Interviewer: The target is a bacterial RNA 2',3'-cyclic phosphodiesterase, with this sequence: MMRRKIFIGVELPVDLKKRLTQKIERWEGLPIRWSREENLHLTLAFLGFVDDEIIFDVCEKVKKAVKDTEIFDIDLQKIELGPTADKNARVVWFTGKADERLKRLVENIEKSLGIFNKRKKIFKPHITLGRIRKYDWRRLKETPNLAEDFSVLLTIDKAQVIESAVVDGKRNFSVIENCPLKD

The starting minibinder is: DEEEEELLFWFLKFLFETIDEGDEAGMDEDDKEYLRSSEFRTDLESFRAEFKDDDYLQRRFDYTESVAERLQQ

In silico complex, binder last:
């Protein structure tokens, strides 16, 4: 019937979003589609289109999946090209070290939602900052080196059920439910 | 391998953000060019094989392929 596009994520502190937006300003001349400040986030799991009638069940499953995990910090460390750092780069993202607590949290959420795959072995946090315009990027005389150390501790204190929709021609993220970790 | 995990994450996020938006508001010309490319077909075939037992991901890949097919018309 009615379907809503859902992902599970973590909102970023307002000051972190502003700092990230300020850092990318120096690259404004590059062929990159930068994310809007309000859309910056950490993704934990992709769910896709979900029938509206089961949204309550999704929220309850995520709440149950995370309620016994204690709050923790992850260490974000650098802004870099991804997934490769050459002419085939696809994005600019803010990344950190693989974190076993984050991995376990993601796995618990995926298991609760019935989307877990044992073949996923490492979870490194990624915050997408921009999408590279492939054609123009490959025509550059030299591949730009967008590598910058930027150390931030991000507190993971909840998982959020988030709807993605296009509103007035722009991508809009709306939090449907906050699912707190154990305080 | 860590590089393979990063490619998978990027690919899933691309599918979620670009393919699920479905309309012209979600895809620009670079996105459409990728979907028409041999690079996309290689990426998709690789992930289909790697995750052959994952019904959820296979359904995501099926939908993605249907979108790519419509762009070739």
């Amino acid at each position: 019937m009615m379907r809503r596009k859902i992902f599970i994520g973590v909102e970023l502190p307002v000051d972190l979003k502003k700092r990230l937006t300020q850092k990318i300003e120096r690259w404004e001349g590059l062929p990159i589609r930068w994310s809007r400040e309000e859309n910056l986030h950490l993704t934990l799991a992709f769910l896709g289109f979900v029938d509206d009638e089961i949204i309550f069940d999704v929220c309850e499953k995520v709440k149950k999946a995370v309620k016994d995990t204690e709050i923790f910090d992850i260490d974000l460390q650098k802004i870099e090209l991804g997934p490769t750092a050459d002419k085939n780069a696809r994005v600019v993202w803010f990344t950190g070290k693989a974190d076993e607590r984050l991995k376990r949290l993601v796995e618990n959420i995926e298991k609760s939602l019935g989307i877990f795959n044992k073949r996923k072995k490492i979870f490194k946090p990624h915050i997408t900052l921009g999408r590279i315009r492939k054609y123009d990027w490959r025509r550059l005389k030299e591949t730009p080196n967008l590598a910058e150390d930027f150390s931030v501790l991000l507190t993971i204190d909840k998982a959020q059920v988030i709807e993605s929709a296009v509103v007035d021609g722009k991508r809009n993220f709306s939090v449907i439910e906050n699912c707190p970790l154990k305080d | 391998d860590e590089e393979e995990e990063e490619l998978l994450f990027w690919f899933l996020k691309f599918l979620f953000e670009t393919i699920d938006e479905g309309d012209e508001a979600g895809m620009d010309e670079d996105d459409k060019e990728y979907l028409r490319s041999s690079e996309f077909r290689t990426d998709l075939e690789s992930f289909r094989a790697e995750f052959k037992d994952d019904d959820y991901l296979q359904r995501r890949f099926d939908y993605t392929e249907s979108v790519a097919e419509r762009l070739q018309q």

Designer: Every structure and effect we discuss is computed rather than measured.

Interviewer: The first design changes the binder's aspartate 28 to glutamate. This loop residue forms salt bridges with the target's Arg33 and Arg133. What is the expected affinity change?

Designer: None to speak of, so the starting design remains the parent, the one we build on. Glu28 keeps both bridges and also rests against Arg33. The charge probably matters more here than the side chain's length.

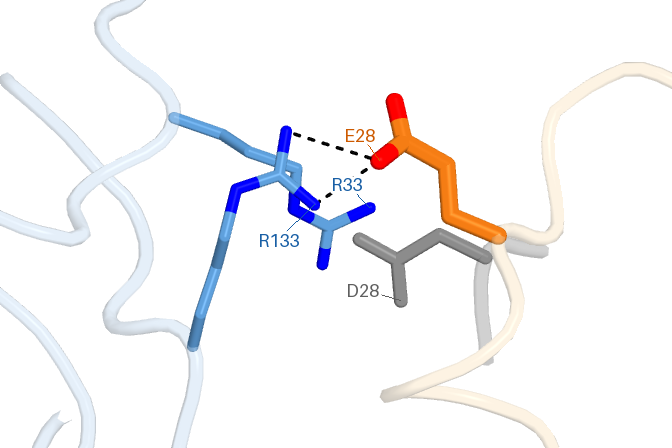
Aspartate 28 to glutamate, with the old side chain gray, the new one orange, and the target's Arg33 and Arg133 blue. Throughout, dashed lines are the polar contacts of just the one model drawn; some don't hold up in repeat predictions, and the text doesn't count them.

Interviewer: In helix 3, Phe51 lies against the target's Asn117 and Arg119. How would you describe the impact of phenylalanine 51 to methionine?

Designer: Negligible, by the prediction, and the parent stays. Met51 meets the target's Lys118 instead, and the binder shifts, gaining some contacts and losing others. Those changes may roughly cancel.

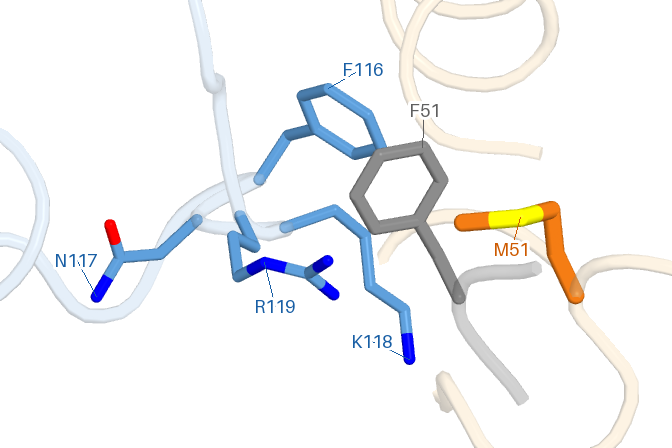
Phenylalanine 51 to methionine, with target residues Phe116, Asn117, Lys118 and Arg119.

Interviewer: Glu2, in helix 1, pairs with the target's Lys124. Does glutamate 2 to glutamine improve binding?

Designer: No, it's predicted to be roughly neutral, and isn't kept. Gln2 only grazes the target's Ile122 and Lys124. A salt bridge at the tip of a helix is often exposed to water, which could make this one cheap to lose.

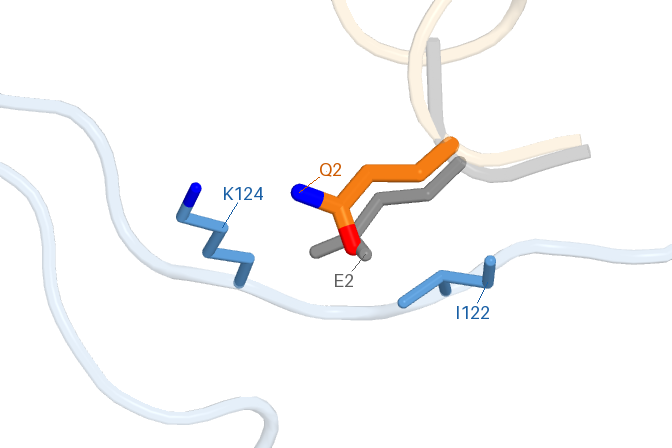
Glutamate 2 to glutamine, with target residues Ile122 and Lys124.

Interviewer: Asp30, in helix 2, sits against the target's Arg133. Briefly: aspartate 30 to glycine, and binding?

Designer: The mutation is predicted to impair it, so Asp30 stays. Gly30 just brushes the target's Lys134 and Tyr135, the binder moves, and its salt bridges to the target's Lys124 disappear. Glycine may loosen the helix, and it also removes a negative charge beside an arginine.

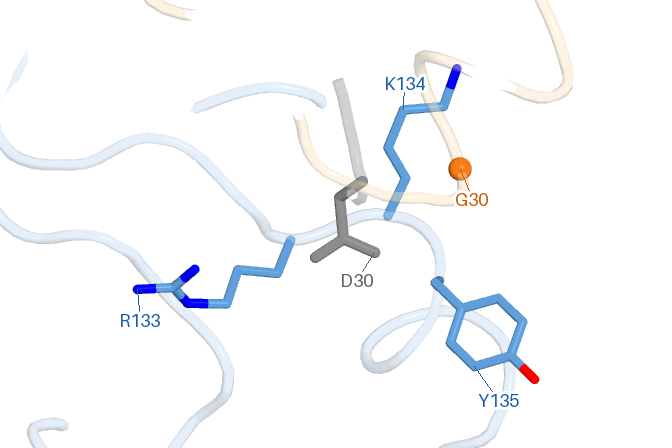
Aspartate 30 to glycine, with target residues Arg133, Lys134 and Tyr135.

Interviewer: Glu3, in helix 1, hardly reaches the target's Pro83 and Thr84. Would glutamate 3 to leucine count as affinity maturation?

Designer: No, computed affinity stays flat, and the parent is unchanged. Leu3 does settle against Pro83, but such a small hydrophobic contact apparently adds little.

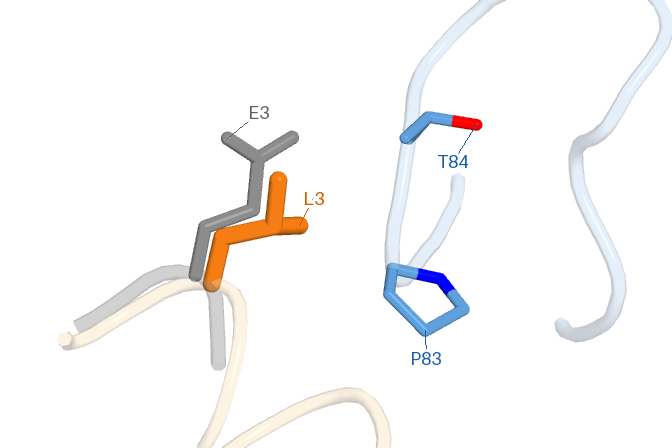
Glutamate 3 to leucine, with target residues Pro83 and Thr84.

Interviewer: Further along helix 1, Trp10 nestles among the target's Pro83, Arg90, Val91 and Trp93. What does tryptophan 10 to alanine do to binding strength?

Designer: Predicted strength decreases sharply, so Trp10 stays. The variant can't be placed reliably on the target, which leaves no new contacts to describe. I infer that the broad indole ring anchors the helix, covering a patch that a methyl group cannot.

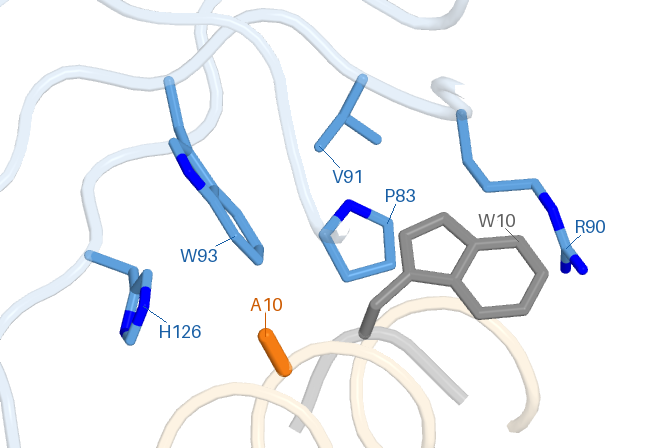
Tryptophan 10 to alanine, laid onto the parent's pose, with target residues Pro83, Arg90, Val91, Trp93 and His126.

Interviewer: Tyr56, in helix 4, hydrogen-bonds to the target's backbone at Phe46 and Leu47, and leans on Leu47 and Ile115. What affinity change is expected for tyrosine 56 to aspartate?

Designer: Hardly any, and the parent stays. Asp56 makes no lasting contact, but the binder's Leu8 and Phe51 reach the target's Lys120, and its Phe16 reaches Leu47. That packing may compensate for the missing ring.

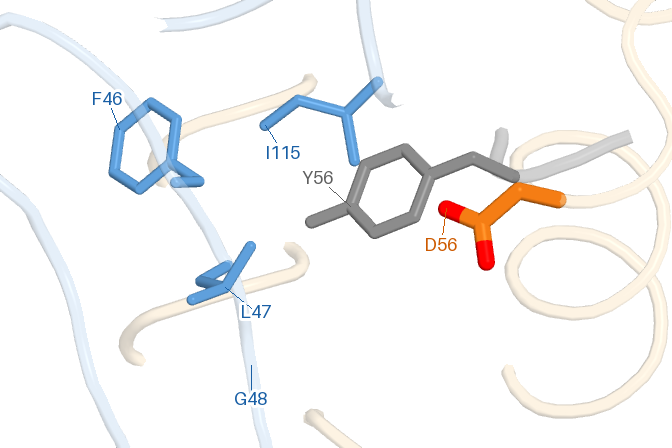
Tyrosine 56 to aspartate, with target residues Phe46, Leu47, Gly48 and Ile115.

Interviewer: Next, helix 3 takes glutamate 39 to aspartate and phenylalanine 51 to serine. Glu39 forms salt bridges with the target's Lys134 and Arg138, while Phe51 contacts its Asn117 and Arg119. How would you describe the impact?

Designer: Most likely negligible, going by the prediction, and neither is kept. Asp39 holds both bridges, whereas Ser51 only skims Arg119. Together with the methionine design, this suggests that position 51 doesn't need a ring.

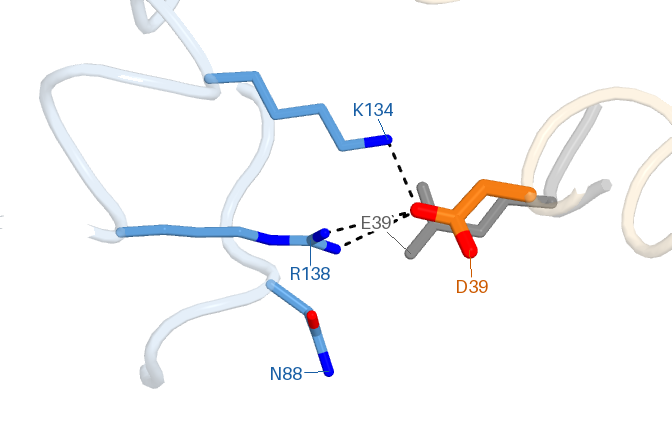
Glutamate 39 to aspartate, with target residues Asn88, Lys134 and Arg138.

Interviewer: Lys13, in helix 1, hydrogen-bonds to the target's His41 and Thr43 and lies against Phe46 and Thr128. Does lysine 13 to aspartate improve binding?

Designer: Yes, it's predicted to, and this design becomes the parent. Asp13 keeps only the Phe46 contact, so the contacts don't explain the gain. Charge might: this face of the target is rich in arginine and lysine, and could prefer an acid to another positive group.

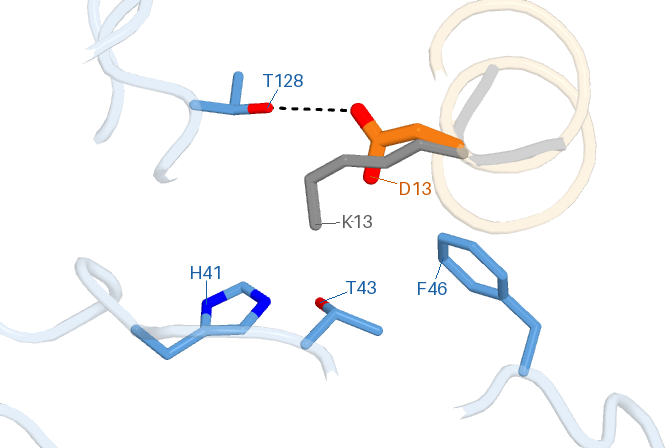
Lysine 13 to aspartate, with target residues His41, Thr43, Phe46 and Thr128.

Interviewer: Now alanine 25 to proline, with glutamate 39 to lysine. Ala25, in a loop, grazes the target's Val166, and Glu39 pairs with its Lys134 and Arg138. Briefly, the effect on binding?

Designer: Severely impaired in the prediction, so both are dropped. Pro25 has no stable contact, and Lys39 loses both bridges and sits near the target's Arg90. Repulsion is a plausible cause, though proline could also distort the loop.

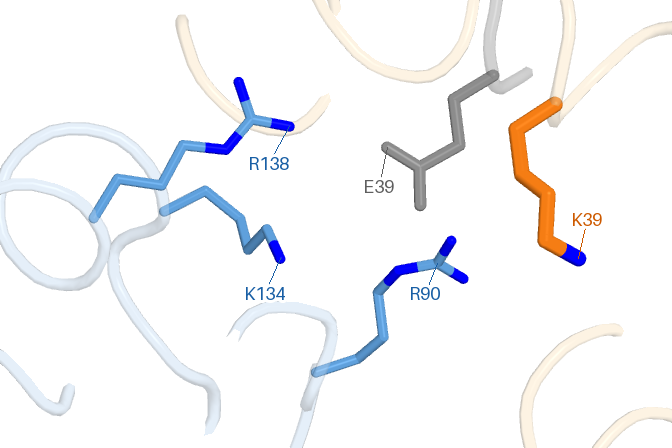
Glutamate 39 to lysine, with target residues Arg90, Lys134 and Arg138.

Interviewer: Take glutamate 50 to tyrosine with tyrosine 56 to phenylalanine. In helix 3, Glu50's backbone hydrogen-bonds to the target's Arg119. Tyr56 bonds to the target's backbone at Phe46 and Leu47 and touches Ile115. Would this pair mature affinity?

Designer: Yes, predicted affinity rises greatly, and this becomes the parent, with Asp13 retained. Tyr50 keeps the backbone bond, adds a hydrogen bond to Arg119's own backbone and lies against that residue. Phe56 gives up its hydrogen bonds and rests on Leu47 and Ile115.

Helix 1 also changes contacts: Leu8 gains the target's Ile122 and Leu12 its Lys120, while Phe16 loses some packing. Aromatic rings suit both arginine and aliphatic neighbors, so either mutation could help, and I can't divide the credit.

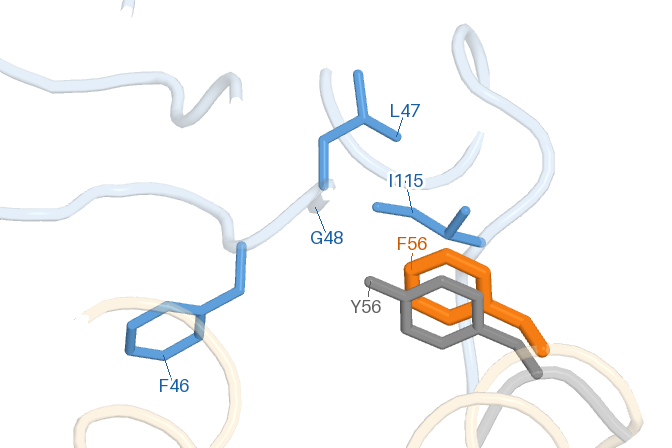
Tyrosine 56 to phenylalanine, with target residues Phe46, Leu47, Gly48 and Ile115.

Interviewer: Next come isoleucine 19 to valine and arginine 60 to proline. Ile19, in a loop, bonds through its backbone to the target's Lys5, and Arg60, in helix 4, leans on the target's Phe49. What happens to binding strength?

Designer: It falls steeply in the prediction, and the parent stays. Both new residues keep those contacts, so the local picture doesn't explain it. I suspect proline disrupts helix 4, since it lacks a backbone amide hydrogen, but the valine can't be ruled out.

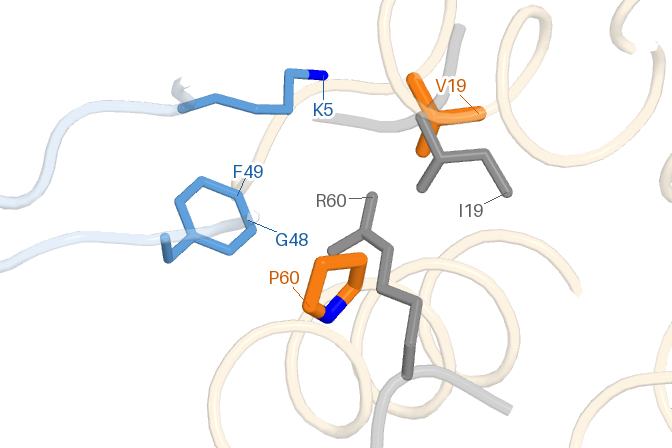
Isoleucine 19 to valine and arginine 60 to proline, with target residues Lys5, Gly48 and Phe49.

Interviewer: Glu4, in helix 1, has no consistent partner. Glu21, in a loop, contacts the target's Phe49 and forms a salt bridge with its Arg3. What affinity change is expected from glutamate 4 to leucine plus glutamate 21 to threonine?

Designer: A decrease, so neither is kept. Leu4 still has no partner, while Thr21 loses Arg3 and scarcely reaches Phe49. The lost bridge may be responsible, although both mutations remove negative charge.

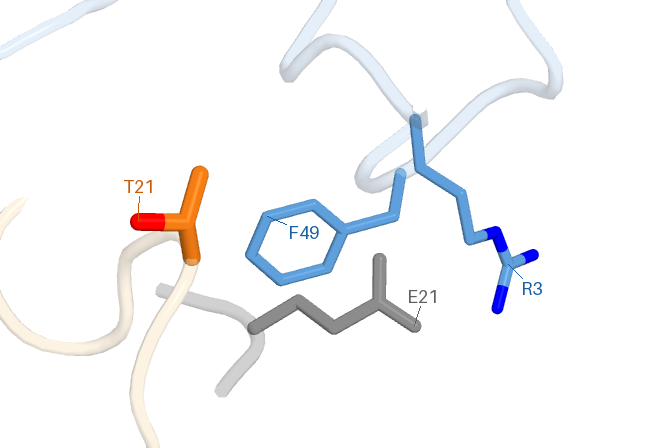
Glutamate 21 to threonine, with target residues Arg3 and Phe49.

Interviewer: Starting from those same Arg3 and Phe49 contacts, how would you describe the impact of glutamate 21 to lysine alone?

Designer: Strongly negative, as predicted, so Glu21 stays. Lys21 still touches Phe49 but cannot pair with Arg3, and helix 1 trades some contacts. This design isolates position 21. It fits the idea that removing the acid is costly and reversing its charge costlier.

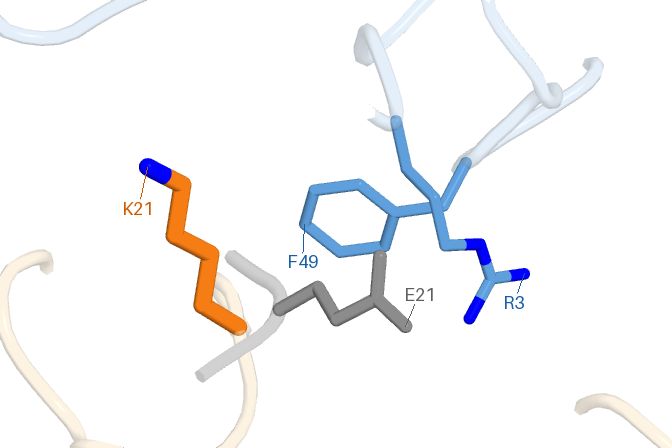
Glutamate 21 to lysine, with target residues Arg3 and Phe49.

Interviewer: In helix 1, Phe16 covers the target's Phe46, Leu47 and Gly48, and its backbone bonds to Lys5. Thr18 brushes the target's Lys5, Arg131 and Arg171. Does phenylalanine 16 to glutamine, with threonine 18 to valine, improve binding?

Designer: No, the computed effect is about neutral, and the parent stands. Gln16 stays against Phe46 and hydrogen-bonds to Gly48's backbone, while Val18 makes no lasting contact. The binder's Glu17 loses some hydrogen bonds but gains a salt bridge to Arg131. New polar contacts may offset the lost packing.

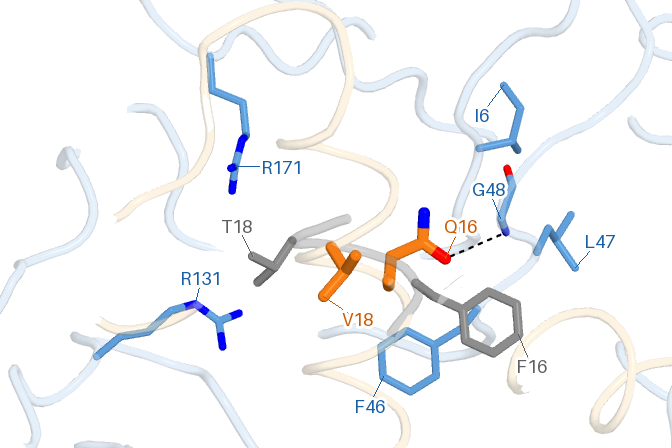
Phenylalanine 16 to glutamine and threonine 18 to valine, with target residues including Phe46, Gly48, Arg131 and Arg171.

Interviewer: Leu12, in helix 1, rests on the target's Phe46 and Lys120, and Tyr63, in helix 4, skims its Phe49. Briefly: leucine 12 to phenylalanine plus tyrosine 63 to leucine, and binding?

Designer: Weaker in the prediction, so neither carries forward. Phe12 keeps the same partners, Leu63 has no steady one, and the binder's Leu8 loses Lys120. The larger ring may crowd its neighbors, or Tyr63 may support the fold. The contacts don't settle it.

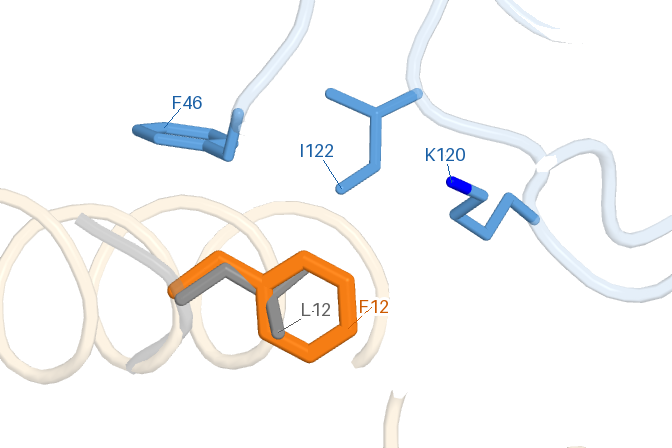
Leucine 12 to phenylalanine, with target residues Phe46, Lys120 and Ile122.

Interviewer: Consider threonine 18 to leucine with phenylalanine 56 to leucine. Thr18 lightly touches the target's Lys5, Arg131 and Arg171, and Phe56 sits on its Leu47 and Ile115. What is the impact on binding strength?

Designer: A large predicted decrease, and both are dropped. No trustworthy bound arrangement emerges, so any reason is tentative. Leu18 may fit poorly among charged groups, or Leu56 may cover its patch less well. Valine at 18 and aspartate at 56 are tolerated in other designs, so neither position is an obvious culprit.

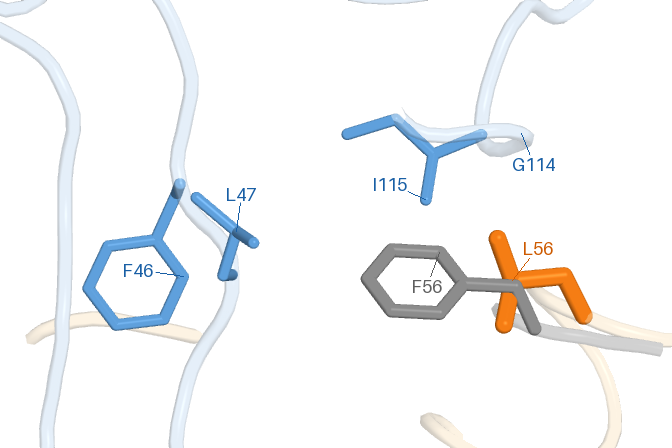
Phenylalanine 56 to leucine, with target residues Phe46, Leu47, Gly114 and Ile115.

Interviewer: Which design is best overall?

Designer: The one carrying lysine 13 to aspartate, glutamate 50 to tyrosine and tyrosine 56 to phenylalanine. It is predicted to bind far better than the start, through a confidently modelled interface in which Asp13 also forms a salt bridge with the target's Arg131.

Its sequence is: DEEEEELLFWFLDFLFETIDEGDEAGMDEDDKEYLRSSEFRTDLESFRAYFKDDDFLQRRFDYTESVAERLQQ

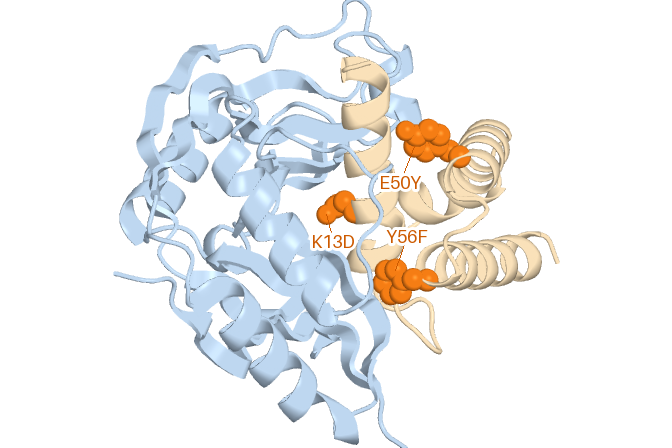
The whole final complex, with the target pale blue, the binder pale orange, and the side chains that differ from the start as orange spheres.

Interviewer: What does this target want from a binder?

Designer: The predictions favor a hydrophobic helix face accompanied by acids. In helix 1, keep the large ring of Trp10 against the target's Arg90, Val91 and Trp93, with the binder's Phe9 and Leu12 on the target's Phe46. Position 13 does better with aspartate than lysine. Tyr50 and Phe56 are favored as a pair, the first against the target's Arg119 and the second on its Leu47 and Ile115.

They also favor an acid at 21, facing the target's Arg3, and probably at 28, 30 and 39, facing its Arg33, Arg133, Lys134 and Arg138. Binder positions 2, 3 and 51 look tolerant, and so does 16 in the one paired design that changes it.

The predictions argue against shrinking Trp10, putting lysine at 21 or putting glycine at 30. Lysine at 39, proline in helix 4, phenylalanine at 12 and leucines at 18 and 56 also look best avoided, though that evidence comes only from paired mutations.